The target is a cupin domain-containing protein from Actinomycetes.

Target sequence: MAEPRLFLTEPAICLSAAGGVQIATPPRLNLIVGTQLMAVKLVLPAGFDHPWHNHPEHESMGVVVRGRVRMRIGDDDDIELGPGDVWHHPVGVYHSTHAPEEAWVVEMHSPLRPDLVGLQNKE

Starting minibinder: SKLEEIVKEMIGIIAEFGKYYKSKGYDGKSQADITEAMKKRMEKAKKDGVSADEVVAKLRDLAQNAEDEKERNLARAALVVFERILRRQ

Every structure and outcome described here is computed, and none has been measured.

## Candidate 1: K22R/K70D

What happens when the binder takes K22R/K70D?

Result: The candidate outperforms the starting design in silico and becomes the baseline. Binder Lys22 lies against target Ile13 and Leu119, hydrogen-bonding to the Leu119 backbone. Arg22 gives up Ile13 but extends the bonding to the backbones of Gly118 and Asn121, plausibly because its guanidinium group can serve several carbonyls at once. Binder position 70 only grazes the target before and after, though its contribution cannot be separated.

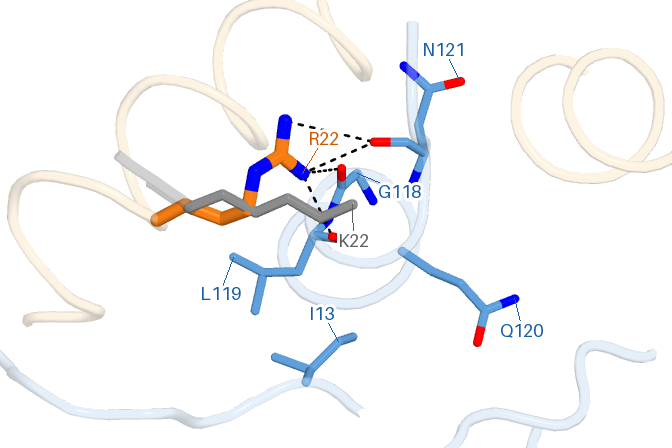
K22R beside target Ile13 and Gly118 through Asn121, with the old side chain gray, the new one orange and target residues blue. These views use one predicted model apiece and draw its polar contacts as dashes; the description keeps to bonds found in a majority of the models.

## Candidate 2: Q31I/N73I

How does the binder fare with isoleucines from Q31I/N73I?

Result: It underperforms the baseline in silico by a wide margin. Binder Gln31, in helix 2, rests against target Glu57 and Asp115, while Asn73, in helix 4, meets target Val33. The variant yields no reliable pose, so its contacts are unknown. A branched hydrocarbon may be a poor neighbor for those acidic groups, but either substitution could be responsible.

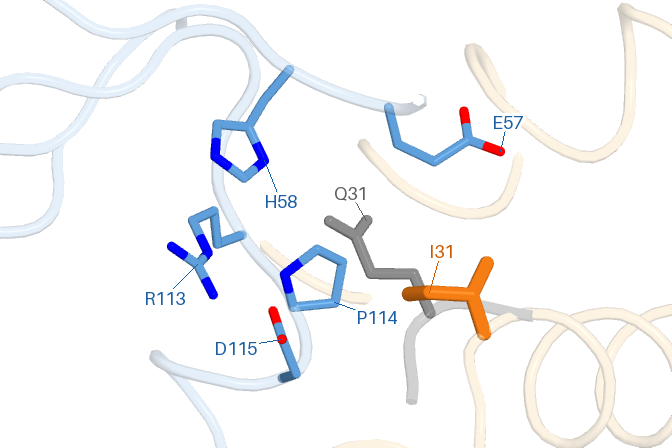
Q31I laid onto the earlier design's pose, near target Glu57, Arg113, Pro114 and Asp115.

## Candidate 3: G28P/L74N

What comes of G28P/L74N, in helices 2 and 4?

Result: This pair outperforms the baseline in silico and is carried forward. Binder Leu74 simply leans on target Asn121, whereas Asn74 hydrogen-bonds to it, an amide meeting an amide. Pro28 reaches target Gly20, where glycine had no consistent contact, and may also stiffen the start of helix 2. Elsewhere, binder Asp70 gains a hydrogen bond to the backbone of target Lys122.

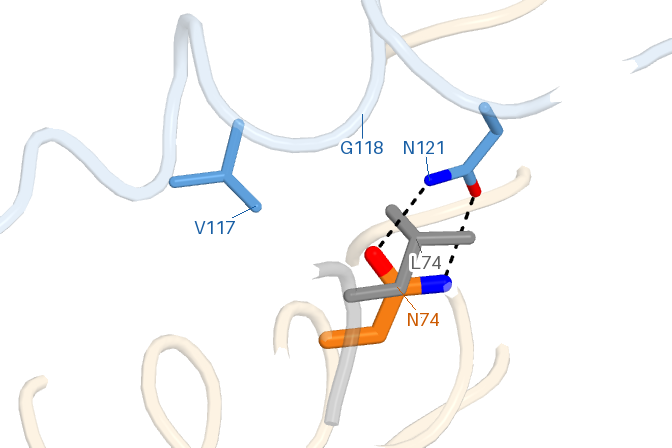
L74N with target Val117, Gly118 and Asn121.

## Candidate 4: A32E/R76K

Does A32E/R76K change the prediction?

Result: In silico, the candidate outperforms the baseline and replaces it. Binder Arg76 sits against target Thr35 and Leu112. The slimmer Lys76 contacts Gly34 and Thr35 and hydrogen-bonds to the Val33 backbone, suggesting that its amine suits this stretch. Binder Tyr26 also gains a hydrogen bond to target Arg113. Position 32 makes no lasting contact with either side chain, so any effect of Glu32 is probably indirect.

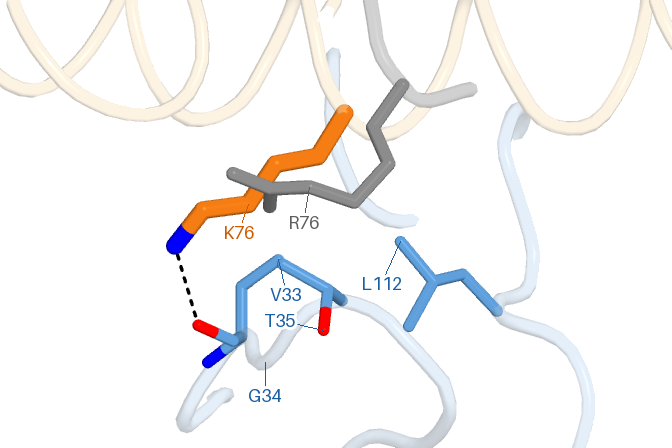
R76K with target Val33, Gly34, Thr35 and Leu112.

## Candidate 5: K19F/R22M

What does K19F/R22M do in helix 1?

Result: The variant falls far behind, underperforming in silico. Binder Phe19 covers target Asn121, Lys122 and Glu123, where lysine merely brushed Glu123. Met22 still meets target Leu119 but cannot supply arginine's hydrogen bonds to the backbone. The pose shifts, and binder Tyr26 loses target Leu15, Arg113 and Leu119. The added hydrophobic contact seems a poor exchange for polar anchoring.

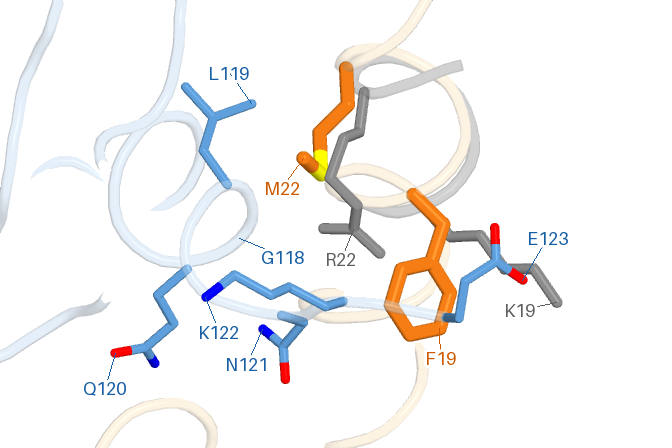
R22M and K19F along target Gly118 through Glu123.

## Candidate 6: Y26W/S30I

How do the larger side chains of Y26W/S30I compare?

Result: The candidate roughly matches the baseline in silico and is not adopted. Binder Tyr26, in a loop, contacts target Leu15, Asp115 and Leu119 and hydrogen-bonds to Arg113 and Asp115. Trp26 keeps that packing, adds Leu116 and bonds to Asp115 without Arg113. Binder Ile30 meets target Asp115 more fully than serine did, but binder Arg22 loses its bond to target Gly118. Gains and losses may cancel.

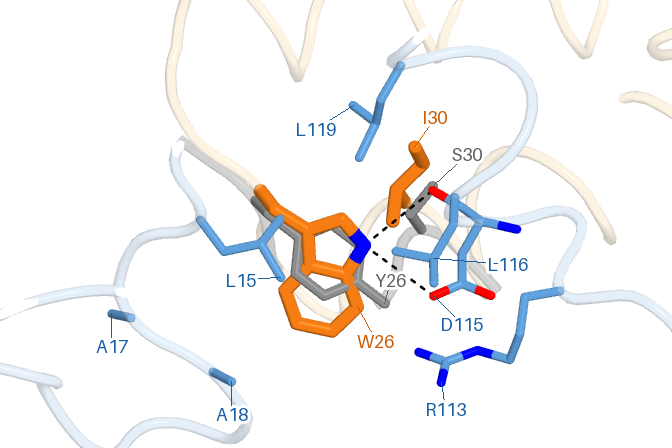
Y26W and S30I near target Leu15, Arg113, Asp115, Leu116 and Leu119.

## Candidate 7: D27R/R84Q

What follows when D27R/R84Q adds one arginine and removes another?

Result: The design underperforms in silico. Binder Arg84, in helix 4, forms a salt bridge with target Glu57, which neutral Gln84 only skims. Arg27 finds no stable partner, where aspartate lightly touched target Ala18. The pose moves, and binder Tyr26 loses its bonds to target Arg113 and Asp115. The missing charge pair is a likely contributor.

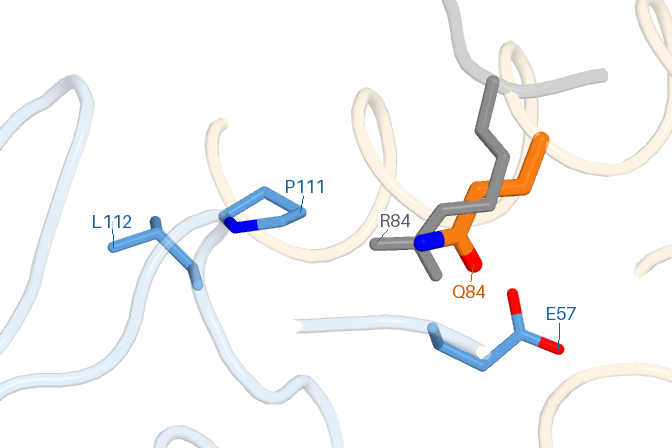
R84Q with target Glu57, Pro111 and Leu112.

## Candidate 8: D27E/V81R

How does D27E/V81R affect the design?

Result: It heavily underperforms in silico. In the baseline, binder Val81 rests on target Pro114, and Asp27 hardly reaches target Ala18. The variant cannot be placed with confidence. Swapping one acid for another at the periphery looks mild, so the likelier problem is a long, charged arginine where valine fitted against a proline ring.

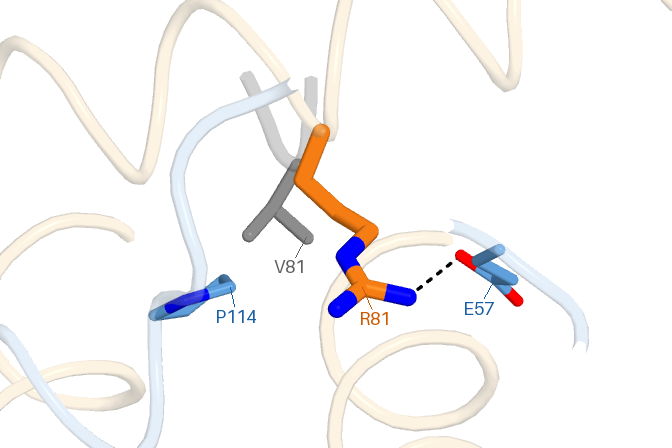
V81R with target Glu57 and Pro114.

## Candidate 9: N74M/R88K

Where does N74M/R88K, both in helix 4, leave the binder?

Result: Against the baseline, it underperforms in silico. Binder Lys88 preserves arginine's salt bridge with target Glu57. Met74 touches target Asn121 but lacks the hydrogen bond of Asn74, and binder Asp70 lets go of target Asn121 and Lys122. With the charge pair intact, position 74 is the more plausible cause.

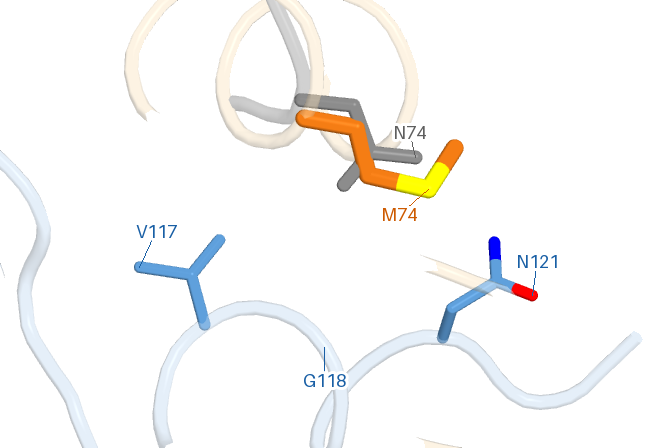
N74M with target Val117, Gly118 and Asn121.

## Candidate 10: P28N/N74M

What if that methionine comes as part of P28N/N74M?

Result: This combination underperforms sharply in silico. Binder Met74 again trades the hydrogen bond to target Asn121 for simple contact. Asn28 sits closer against target Gly19 than proline did, yet binder Val80 loses target Pro111 and Pro114. The steeper drop than in candidate 9 hints that Pro28 matters, perhaps through its rigidity.

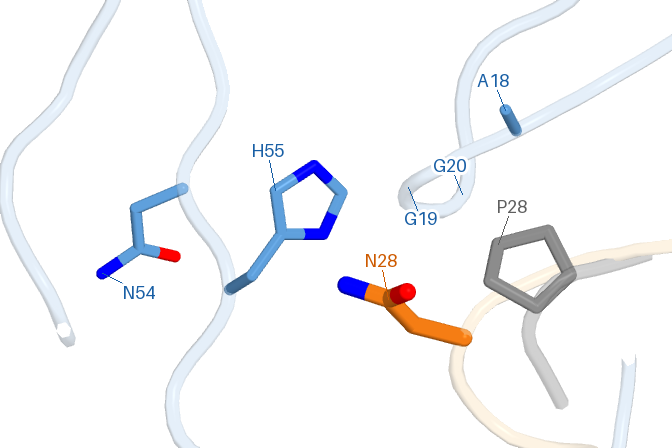
P28N near target Ala18, Gly19, Gly20, Asn54 and His55.

## Candidate 11: R22L/N74L

How do the leucines of R22L/N74L perform?

Result: They underperform the baseline in silico, and the gap is large. Binder Leu22 keeps contact with target Leu119 but loses arginine's backbone hydrogen bonds. Leu74 gives up the bond to target Asn121 and only grazes Val117 and Gln120. Together with the methionine variants, this suggests that the target's C-terminal stretch prefers hydrogen-bonding partners.

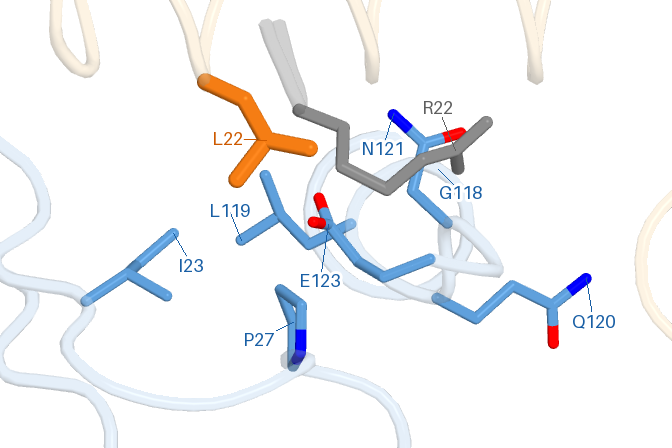
R22L near target Gly118 through Asn121 and Glu123.

## Candidate 12: K19R/Q31N

What difference does the conservative pair K19R/Q31N make?

Result: The two designs are about level in silico, so the baseline stays. Binder Arg19 lies against target Glu123, which lysine scarcely reached. Asn31 keeps glutamine's contact with target Asp115 and adds a hydrogen bond. The contacts do not explain why these additions bring no gain, but either amide appears acceptable at position 31.

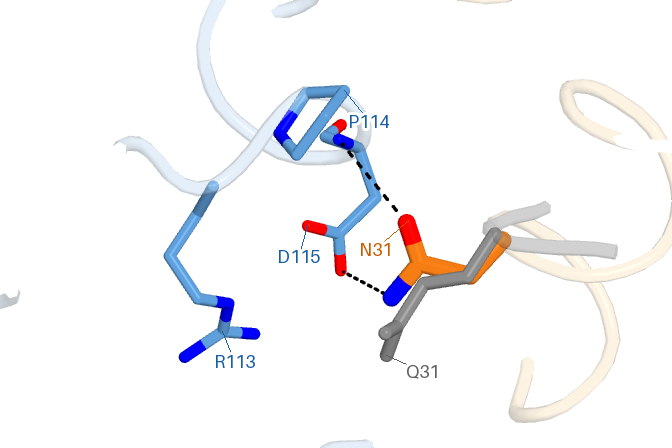
Q31N with target Arg113, Pro114 and Asp115.

## Candidate 13: P28I/R84A

What is the effect of P28I/R84A?

Result: The candidate underperforms by a long way in silico. Binder Ala84 is too short and uncharged to replace arginine's salt bridge with target Glu57. Ile28 brushes target Gly20 much as proline brushed Gly19, and binder Tyr26 loses target Leu15 and Arg113. The outcome fits roles for both Arg84 and Pro28 without isolating either.

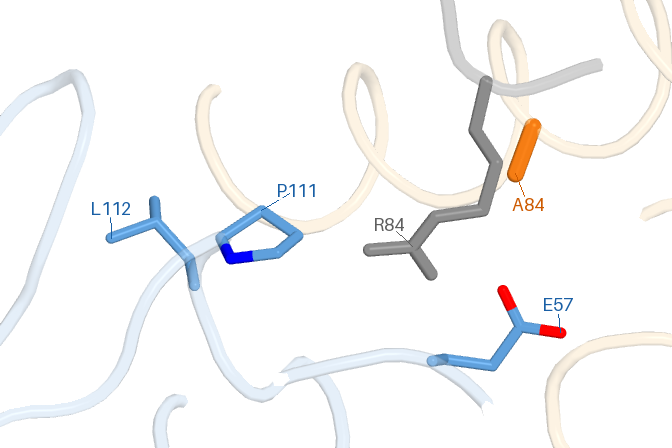
R84A with target Glu57, Pro111 and Leu112.

## Candidate 14: I14Q/A15T

How does helix 1 respond to the polar pair I14Q/A15T?

Result: In silico, the variant underperforms. Binder Ile14 lightly touches target Pro114, Val117 and Gly118, while Gln14 hydrogen-bonds to the Pro114 backbone. Thr15 meets target Asn121 more fully than alanine did. However, binder Arg22 loses its bond to target Gly118, Tyr26 loses target Leu15, and Gln31 loses target Asp115. The new contacts may come at the expense of more useful ones.

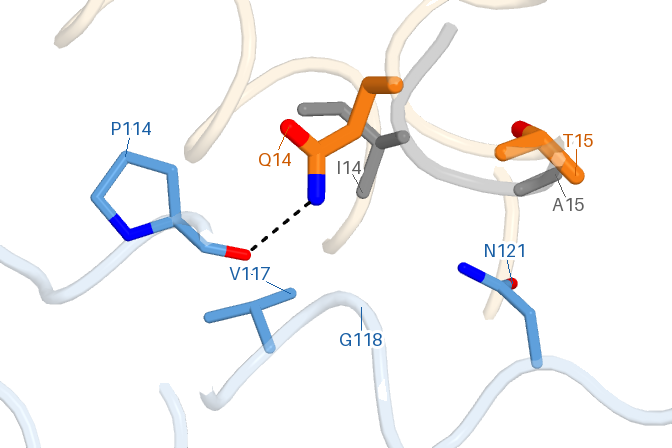
I14Q and A15T with target Pro114, Val117, Gly118 and Asn121.

## Candidate 15: D70L/A77E

What happens in helix 4 with D70L/A77E?

Result: The pair severely underperforms in silico. In the baseline, binder Ala77 nestles against target Pro114 and Val117, and Asp70 contacts target Asn121 and bonds to the Lys122 backbone. No trustworthy pose emerges for the variant. Glutamate would probably force bulk and charge into a snug nonpolar spot, while a leucine side chain cannot hydrogen-bond.

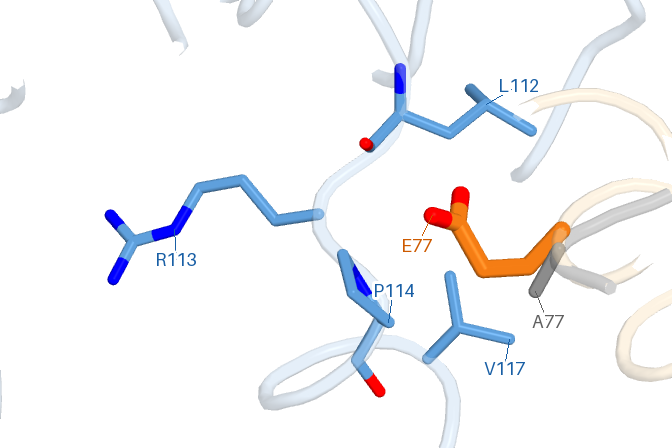
A77E with target Leu112, Arg113, Pro114 and Val117.

## Candidate 16: Y21L/V80F

How does the design fare with Y21L/V80F?

Result: It underperforms the baseline substantially in silico. Binder Val80 fits against target Pro111, Leu112 and Pro114, whereas Phe80 keeps the prolines but loses Leu112. Leu21 contacts target Asp115 and Leu119, where tyrosine only skimmed Leu119, and binder Tyr26 loses target Leu15 and Leu119. Phenylalanine may be too bulky, or Leu21 may displace Tyr26.

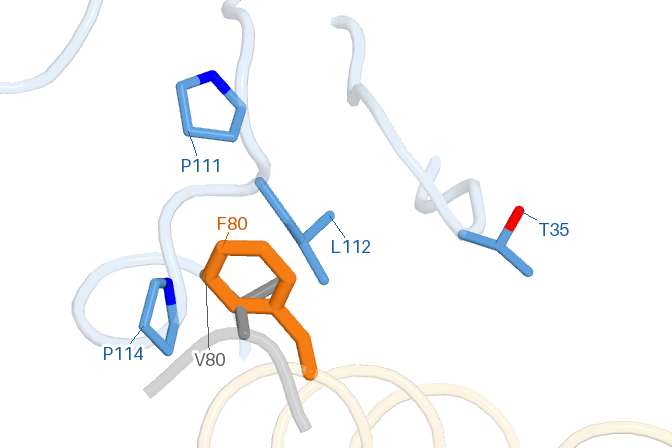
V80F with target Thr35, Pro111, Leu112 and Pro114.

## What the predictions favor

The best design overall is candidate 4, carrying K22R/G28P/A32E/K70D/L74N/R76K. It far outperforms the starting design in silico, and its interface is predicted with confidence.

Final sequence: SKLEEIVKEMIGIIAEFGKYYRSKGYDPKSQEDITEAMKKRMEKAKKDGVSADEVVAKLRDLAQNAEDEDERNNAKAALVVFERILRRQ

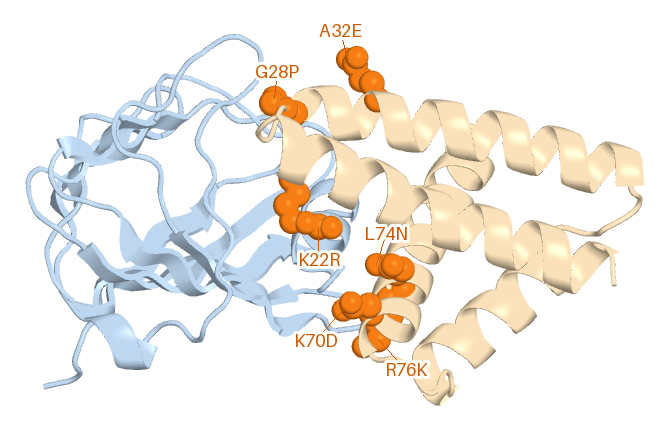
The final complex, with the target pale blue, the binder pale orange and side chains that differ from the start as orange spheres.

Because substitutions came in pairs, individual preferences remain inferences. The predictions favor small nonpolar side chains at binder positions 77, 80 and 81, around target Pro114, and hydrogen-bonding ones along target Gly118 to Lys122, supplied by binder Arg22, Asp70 and Asn74.

Near target Asp115, they favor an aromatic hydrogen-bond donor at binder position 26 and an amide at 31, with proline at nearby 28. Binder Lys76 suits the backbone of target Val33, and positive charges at binder positions 84 and 88 complement target Glu57.

The changes to avoid, by these predictions, are bulk or charge against the target's proline patch, hydrophobic replacements at binder positions 22 and 74, and loss of the charge at 84. Extra contact is not expected to help if it unsettles Arg22 or Tyr26.